# Computational lab notebook: a nanobody against an ArsR-type helix-turn-helix domain

The surface the binder covers lies on two helical stretches of the target and the loops beside them. The helices supply L31, R32, S35, M36, G39, P52 and A53, and the loops supply P41, F54 and D55. It is a mixed patch: greasy at L31, M36 and F54, small and polar at S35, positively charged at R32 and negatively charged at D55.

The target is an HTH arsR-type domain-containing protein from Micromonosporaceae. Domains of this family are best known from DNA-binding transcriptional regulators.

Target sequence: MHERPSGTPPAAETTFALAGAFRALGDPVRLRLLSMIAGAPGGEICVCDLTPAFDLSGPTISHHLRTLREAGLVEAERRASWVYYRPRPEALHRLAEFLQAAEDATSATVH

The binder is a nanobody, a single antibody domain whose three variable loops (CDR1, CDR2 and CDR3) usually do most of the gripping. Its residues are numbered sequentially along the chain, not by an antibody scheme.

Starting binder: QVQLQESGGGLVQPGGSLRLSCAASGTTIKNANLGWYRQAPGKERELVASIFLGDLATYAESVEGRFTISRDNVKNTLYLQMNSLKPEDTAMYYCRDYNTDSWGQGTQVTVSS

Co-folded model of the target and the binder:
């Protein structure tokens, strides 16, 4: 069975979404939250473990987490009275691909 | 099992410098979210500096411009370079891994004339 080439670049139709993801990361608190969520050893982290790492109120942290989730960068799951966050690797990969392509283009123009 | 071990504390005169180290085992610090905290006698433990993905660093206002957090991924060690030390920097200094909620045992820094 042959897997079809599916490396078609959907970047043109996702420019709006990509900009939204970068906008969501354009905040010092949200960069730190993403760092903690992405670095979680078990692939997820409870909001109860995120909040103590910041000198911010719980509602403020919740607002930032909602912004990341609505931008498609993280997912939330409620388990009883606890909420867990996980990164969305495919969304992070798209951001990384764009930045890498820009860096590669810059290197090519040095000569 | 994550273990963190601080070292590099000591006695120093005001205006002096020290470099604290936090050696990690049982975890890789390369992309870890890590921090330095300090606790003076009779006070609550307070955040001094943190380091995140891409070596993004944050600092408490009281130490910004004087302290630098960094890591050596090869040695699996977190550092705190402390310059222009003041008597108010006197405290027990602890390193922390935020995601595993692991703490070191601490290293004492004493700044006195």

All structures and outcomes here were computed from modelled interfaces; nothing was measured at the bench. The starting binder had no reliable modelled placement on the target, so it had no contacts that could be trusted. It served as the first baseline, and each design was compared with the baseline of the moment.

## Design 1: T to S at position 58, Y to A at position 98

This design paired a CDR2 swap, T to S at position 58, with a CDR3 swap, Y to A at position 98. It scored below the baseline, which stayed as it was. The first swap trims a methyl group and keeps the hydroxyl; the second removes a whole aromatic ring. Losing the ring is the larger chemical change and may have cost more, but the two were not separated. Neither binder had a dependable placement, so no contact explains the result.

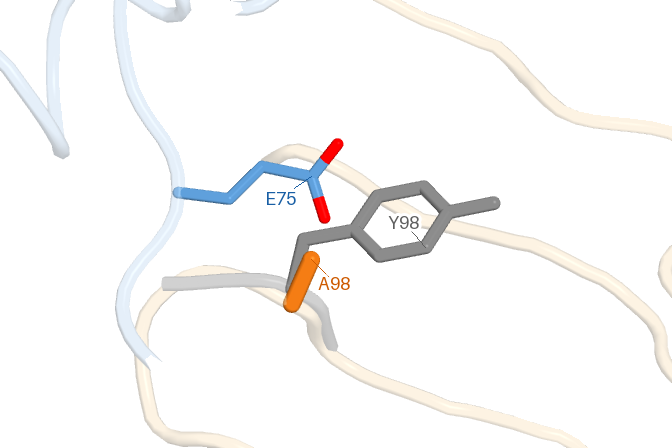
Close-up of Y to A at position 98, with the old binder laid onto the new pose: old side chain gray, new one orange, target residue E75 blue. The close-ups each come from a single predicted structure, whose polar contacts are dashed; the text follows the consensus of the predictions, so the two can differ.

## Design 2: N to Y at position 99

The swap was N to Y at position 99, in CDR3, and the design was less likely to bind, by the model. The baseline was kept. A small polar amide gave way to a large aromatic ring, and that extra bulk may have been hard to fit. This is only a guess from size, since the model placed neither version with confidence.

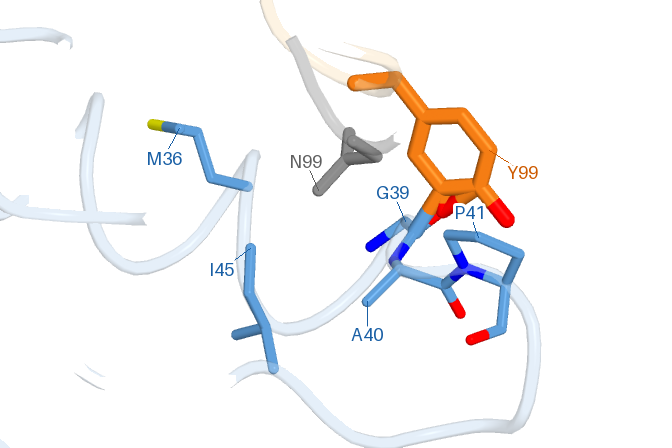
Close-up of N to Y at position 99, with target residues M36, G39, A40, P41 and I45.

## Design 3: F to E at position 52, N to V at position 99

Here F to E at position 52, in CDR2, came together with N to V at position 99, in CDR3. The design ranked lower than the baseline and was not carried forward. One swap replaced a greasy ring with a negative charge, and the other replaced a polar side chain with a greasy one. Either reversal of character could have hurt. With no trustworthy contacts before or after, the blame cannot be divided.

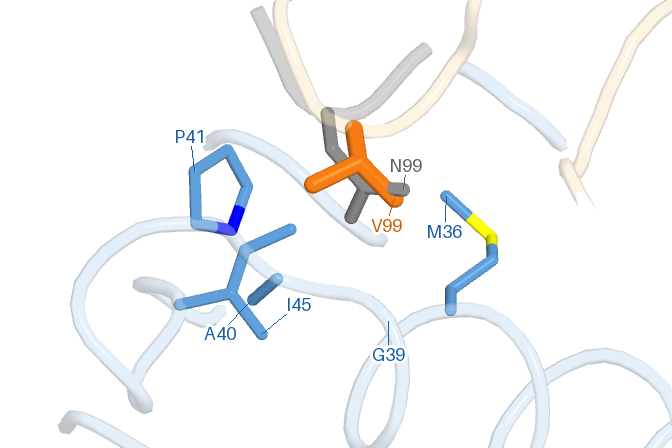
Close-up of N to V at position 99, with target residues M36, G39, A40, P41 and I45.

## Design 4: L to E at position 53, R to F at position 96

The swaps were L to E at position 53, in CDR2, and R to F at position 96, in CDR3. Together they were predicted to destabilize the complex, and the baseline stood. The pair removed a greasy side chain and a positive charge while adding a negative charge and an aromatic ring. Burying a charge where leucine had been is a plausible cost, though the change at position 96 may have contributed. The uncertain placement offers no contact to settle it.

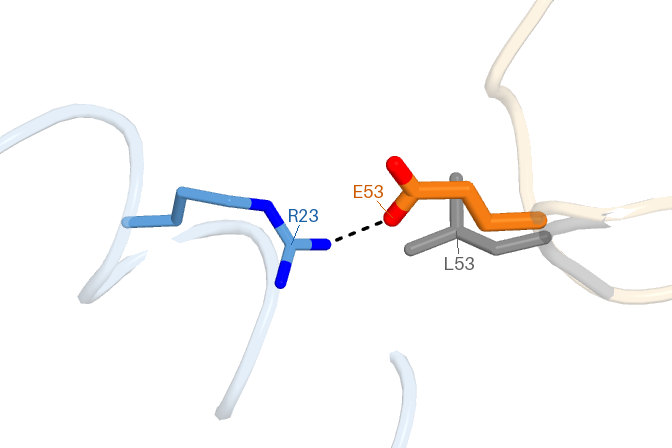
Close-up of L to E at position 53, with the old binder laid onto the new pose and target residue R23.

## Design 5: N to L at position 33, T to N at position 58

N to L at position 33, in CDR1, was joined by T to N at position 58, in CDR2. Predicted affinity decreased, so the baseline was unchanged. Position 33 lost its polar amide, while position 58 gained one. Leucine cannot form side-chain hydrogen bonds, which may matter if position 33 faces a polar part of the target. The model gave no firm contacts to test that idea, and the two effects remain tangled.

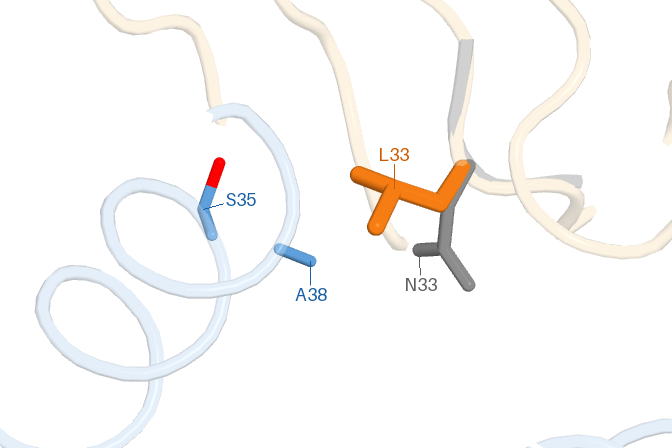
Close-up of N to L at position 33, with the old binder laid onto the new pose and target residues S35 and A38.

## Design 6: L to D at position 53

This design carried a single swap, L to D at position 53 in CDR2. It ranked below the baseline, which was retained. Aspartate is shorter than leucine and negatively charged, so it gives up greasy surface and would pay to shed water on binding. That is a likely reason for the drop, but the modelled placement was again too uncertain to show which target residues were involved.

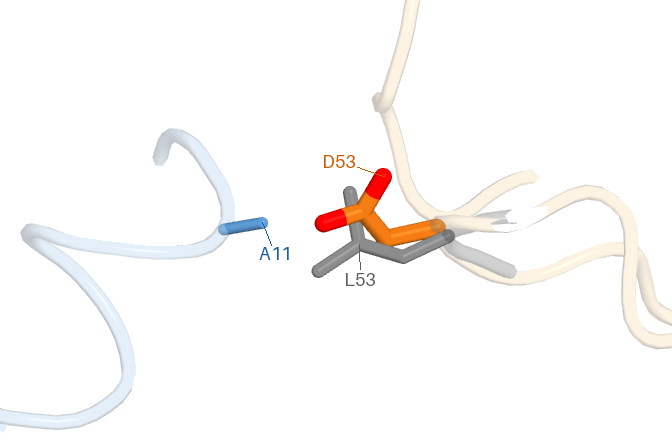
Close-up of L to D at position 53, with the old binder laid onto the new pose and target residue A11.

## Design 7: F to L at position 52

The swap was F to L at position 52, in CDR2. By the model this design was less likely to bind, and the baseline remained in place. Both side chains are greasy, but leucine lacks the broad, flat ring. The result hints that greasiness alone may not be enough at this position. No reliable contact was available for either version.

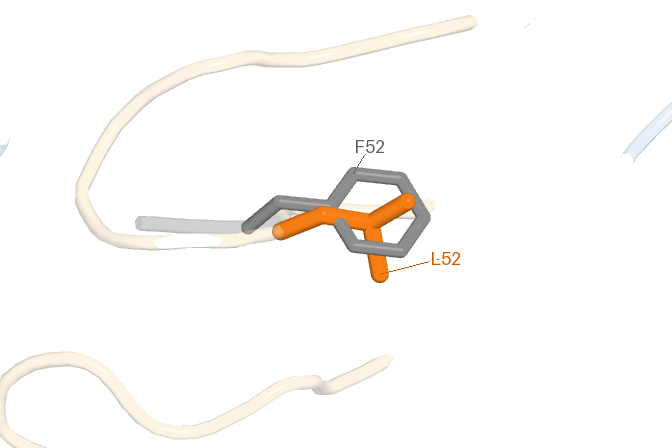
Close-up of F to L at position 52, with the old binder laid onto the new pose and no target residue close enough to be drawn.

## Design 8: L to M at position 56, A to T at position 57

Two neighbouring CDR2 swaps, L to M at position 56 and A to T at position 57, were made together. Predicted affinity increased by a large margin, and the design became the new baseline.

The model now placed the binder with confidence. M56 lay against the target's L31 and R32, and the backbone of T57 formed a hydrogen bond to R32. Methionine is greasy and flexible, which may suit a surface where a leucine sits beside a long arginine. The bond at position 57 comes from the backbone, not the threonine side chain, so its link to that swap is unclear. Credit belongs to the pair.

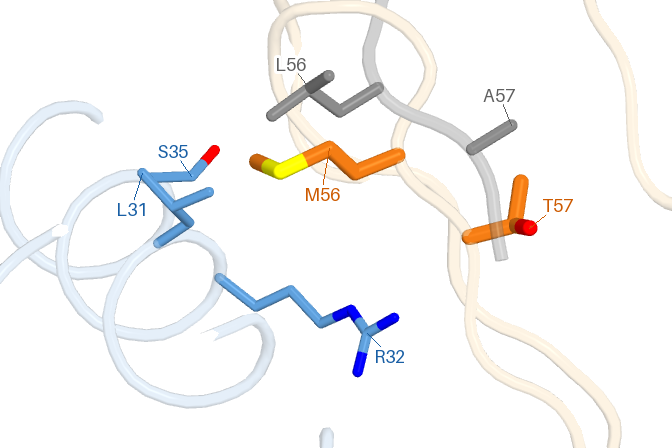
Close-up of L to M at position 56 and A to T at position 57, with target residues L31, R32 and S35.

## Design 9: N to D at position 33

On the new baseline, N to D was made at position 33 in CDR1. The design ranked far lower and was set aside. In the baseline, the N33 side chain hydrogen-bonded to both the backbone and the side chain of the target's S35, and it also touched M36. With D33 the confident placement vanished, and those contacts with it. Aspartate is almost the same size as asparagine, so its negative charge is the likelier culprit.

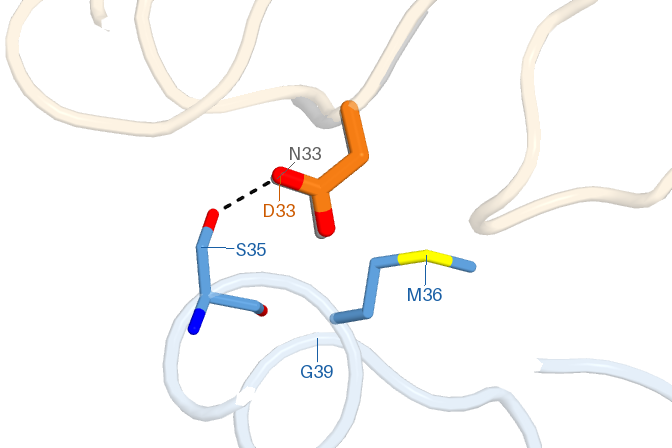
Close-up of N to D at position 33, with target residues S35, M36 and G39.

## Design 10: N to R at position 33, Y to L at position 98

N to R at position 33, in CDR1, was combined with Y to L at position 98, in CDR3. The pair was predicted to destabilize the complex severely, and the baseline held. Before the swaps, N33 bonded to S35 and rested on M36, while the Y98 ring sat against M36 and A53. Afterwards neither residue had a dependable position. Arginine is long and charged where a compact neutral side chain had fitted, and leucine has no ring, so either change could have contributed.

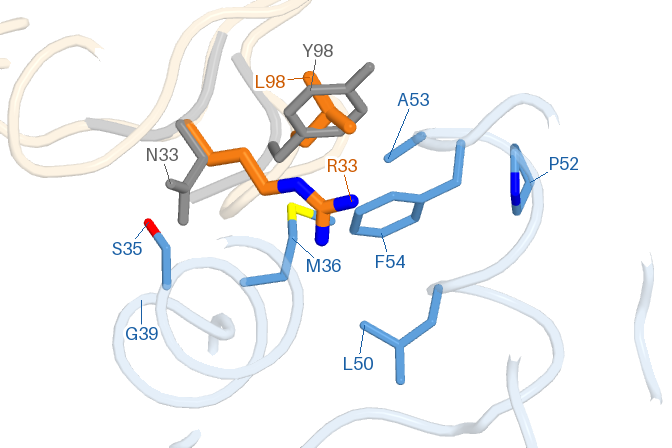
Close-up of N to R at position 33 and Y to L at position 98, with the variant laid onto the earlier design's pose and target residues S35, M36, G39, L50, P52, A53 and F54.

## Design 11: N to F at position 33

This time N to F was the only swap, again at position 33. The design scored far below the baseline, which did not change. The hydrogen bonds from N33 to S35 and its contact with M36 were lost along with the confident placement. Phenylalanine is bulkier than asparagine and its side chain cannot hydrogen-bond, so it probably suits S35 poorly even though M36 next door is greasy.

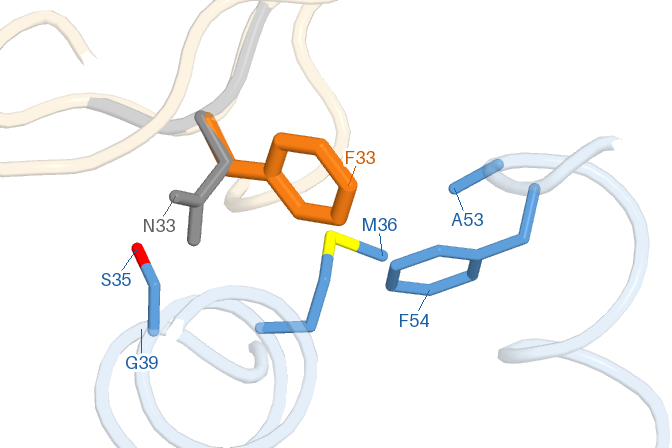
Close-up of N to F at position 33, with the variant laid onto the earlier design's pose and target residues S35, M36, G39, A53 and F54.

## Design 12: T to A at position 58

The swap was T to A at position 58, in CDR2. Predicted affinity increased, and the design was taken forward as the baseline. T58 had made only faint contact with the target's R32 and A53; A58 rested more firmly on R32, though the touch on A53 was gone. Alanine is smaller and has no hydroxyl to keep satisfied, which may let this part of CDR2 settle more easily.

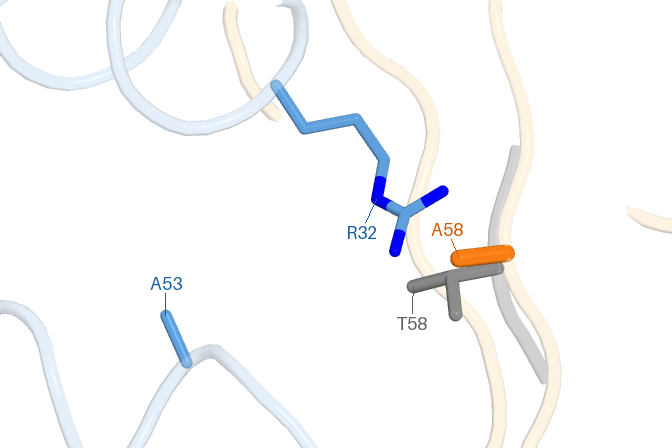
Close-up of T to A at position 58, with target residues R32 and A53.

## Design 13: G to L at position 54

G to L at position 54, in CDR2, was predicted to stabilize the complex, and the design replaced the baseline. The contacts do not account for the gain. Neither G54 nor L54 held a steady contact with the target, and M56 even lost its contact with R32 while keeping the one with L31. Glycine is the most flexible residue, so leucine may have steadied the loop, but that remains a guess.

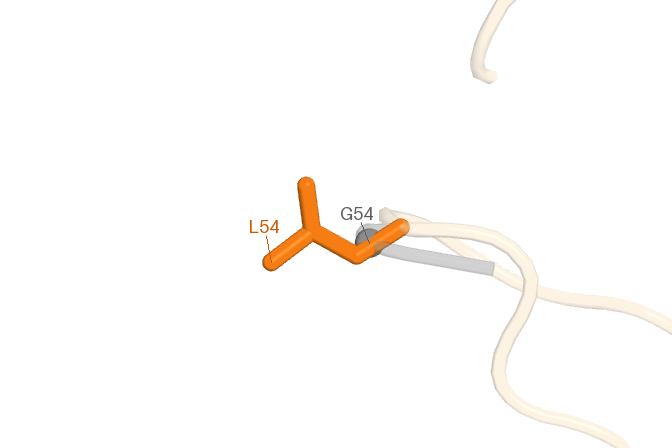
Close-up of G to L at position 54, with no target residue close enough to be drawn.

## Design 14: N to A at position 33

Position 33 was changed once more, from N to A. The design ranked far below the baseline and was dropped. A33 still touched the target's M36, but both hydrogen bonds to S35 disappeared. Elsewhere F52 lost its contact with S35, N99 moved its contact from G39 to P41, and the binder's D101 came near the target's D49, which has the same charge. The missing polar side chain is the simplest explanation, since alanine cannot replace its hydrogen bonds.

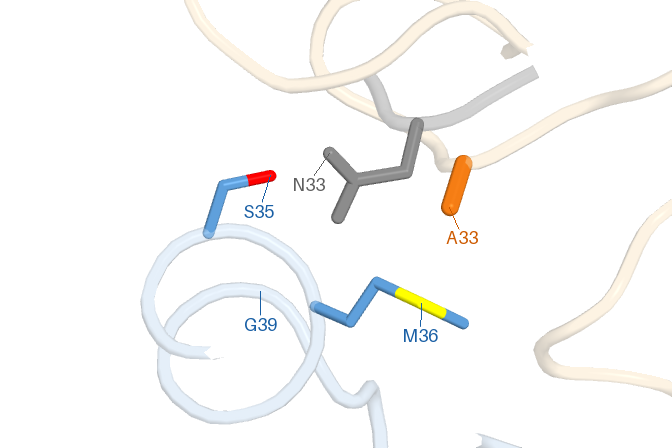
Close-up of N to A at position 33, with target residues S35, M36 and G39.

## Design 15: N to H at position 99

N to H at position 99, in CDR3, left predicted affinity about the same, and the baseline was retained. N99 had touched only G39 of the target. H99 reached further, with a side-chain hydrogen bond to the backbone of M36 and contacts with M36, G39, A40 and P41. The added contacts brought no clear gain; perhaps the cost of burying a larger polar ring offset them.

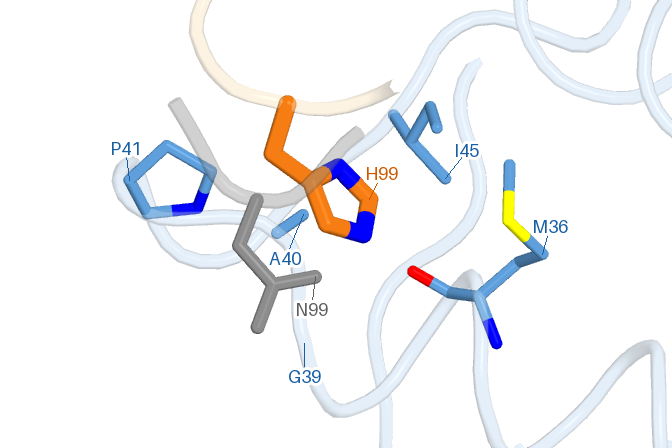
Close-up of N to H at position 99, with target residues M36, G39, A40, P41 and I45.

## Design 16: L to S at position 53

With L to S at position 53, in CDR2, the design was much less likely to bind, by the model. The baseline stayed. L53 had rested on the target's S35 and hydrogen-bonded to it through its backbone. S53 instead used its side chain to bond to the backbones of S35 and G39.

The surroundings shifted too: N33 gave up its bonds to S35 for one to the backbone of M36, F52 touched A53, and the backbone of L54 bonded to S35. The new polar contacts did not compensate, perhaps because serine offers so little greasy surface.

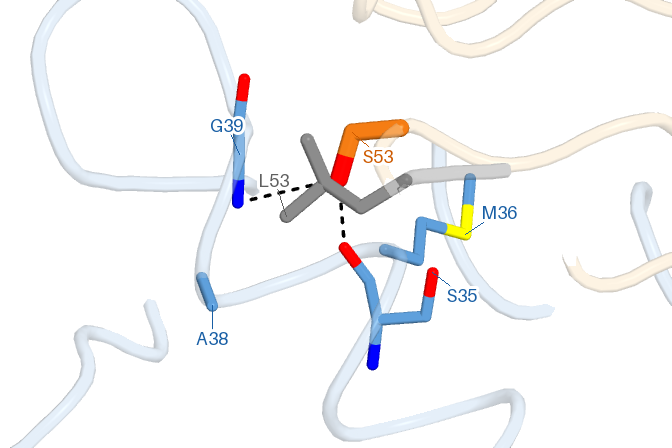
Close-up of L to S at position 53, with the old binder laid onto the new pose and target residues S35, M36, A38 and G39.

## Design 17: Y to F at position 98

The swap was Y to F at position 98, in CDR3, and it lowered the design's rank. The baseline was kept. Both rings lay against the target's M36 and A53, so the listed contacts do not explain the loss. The only chemical difference is tyrosine's hydroxyl, which suggests that a polar group on the ring helps in some way the contacts do not reveal.

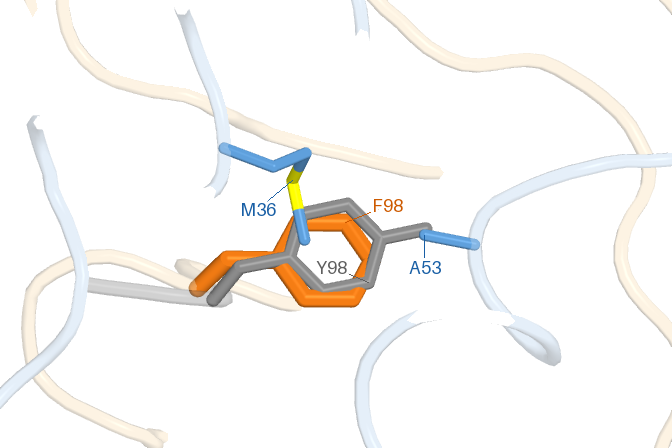
Close-up of Y to F at position 98, with target residues M36 and A53.

## Design 18: N to D at position 33, on the later baseline

N to D at position 33 was repeated, now with L54 and A58 in the background. It again scored below the baseline and was not adopted, though the drop was smaller than before and the confident placement survived. D33 kept its hydrogen bond to the S35 side chain and its contacts with S35 and M36, but lost the bond to the S35 backbone. N99 gained one to the backbone of G39. The negative charge again seems the likely drawback.

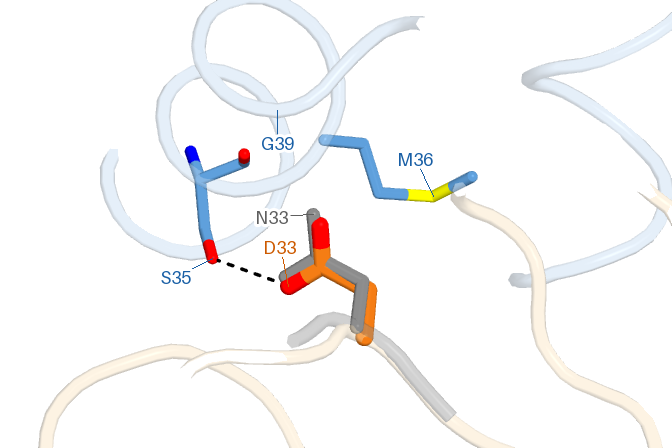
Close-up of N to D at position 33 on the later baseline, with target residues S35, M36 and G39.

## Design 19: Y to W at position 98

Y to W at position 98, in CDR3, made no real difference to the predicted affinity, so the baseline was not replaced. W98 kept the contacts with the target's M36 and A53 and added one with D49. M56 regained R32, while the binder's L47 lost A53. Tryptophan is also a broad ring with a polar group, which may be why it was tolerated.

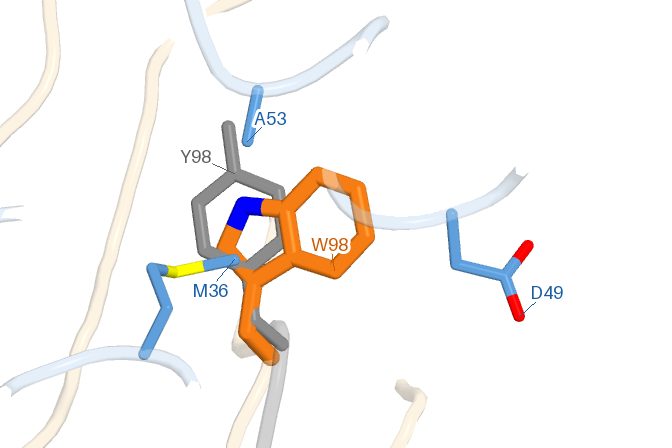
Close-up of Y to W at position 98, with target residues M36, D49 and A53.

## The best design

The highest-ranked binder was the baseline set by design 13. It differs from the starting binder by L54, M56, T57 and A58, all in CDR2, and it ranked far above that start.

Final binder: QVQLQESGGGLVQPGGSLRLSCAASGTTIKNANLGWYRQAPGKERELVASIFLLDMTAYAESVEGRFTISRDNVKNTLYLQMNSLKPEDTAMYYCRDYNTDSWGQGTQVTVSS

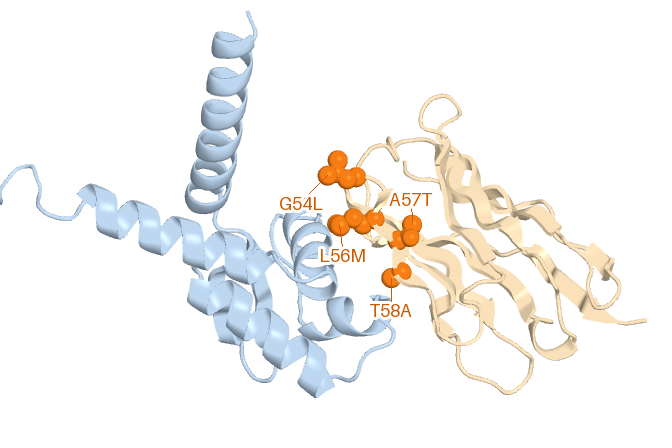
The whole final complex, with the target pale blue, the binder pale orange and the side chains that differ from the start as orange spheres.

## What this target wants from a binder

The predictions favor a compact, neutral, polar side chain at position 33, where N33 bonds to the target's S35 and rests on M36. Alanine, phenylalanine and aspartate all ranked lower there on their own. Leucine and arginine did too, but only alongside other swaps. Greasy, bulky or charged replacements are best avoided.

In CDR2, F52 lies across R32, S35, M36 and F54, and a broad aromatic ring is favored: leucine ranked lower, as did glutamate in a paired design. Position 53 favors greasy leucine over aspartate or serine, and probably over glutamate. M56 and T57 are favored as a pair, with M56 against L31. Alanine is favored at position 58, on R32. Leucine is favored at position 54 for reasons the contacts do not show.

In CDR3, position 98 favors a large ring with a polar group, tyrosine or tryptophan, against M36 and A53; phenylalanine ranked lower. Position 99, beside G39, accepts asparagine or histidine about equally, while tyrosine ranked lower in the starting binder.

Several other contacts were never tested by a swap: the side chains of Y37 and S50 bond to the backbones of P52 and A53, L47 rests on A53 and F54, and the backbone of E61 bonds to D55. Leaving them alone is the cautious choice. Overall, the predictions favor a greasy, ring-bearing surface around one well-placed polar residue, with no negative charge at positions 33 or 53.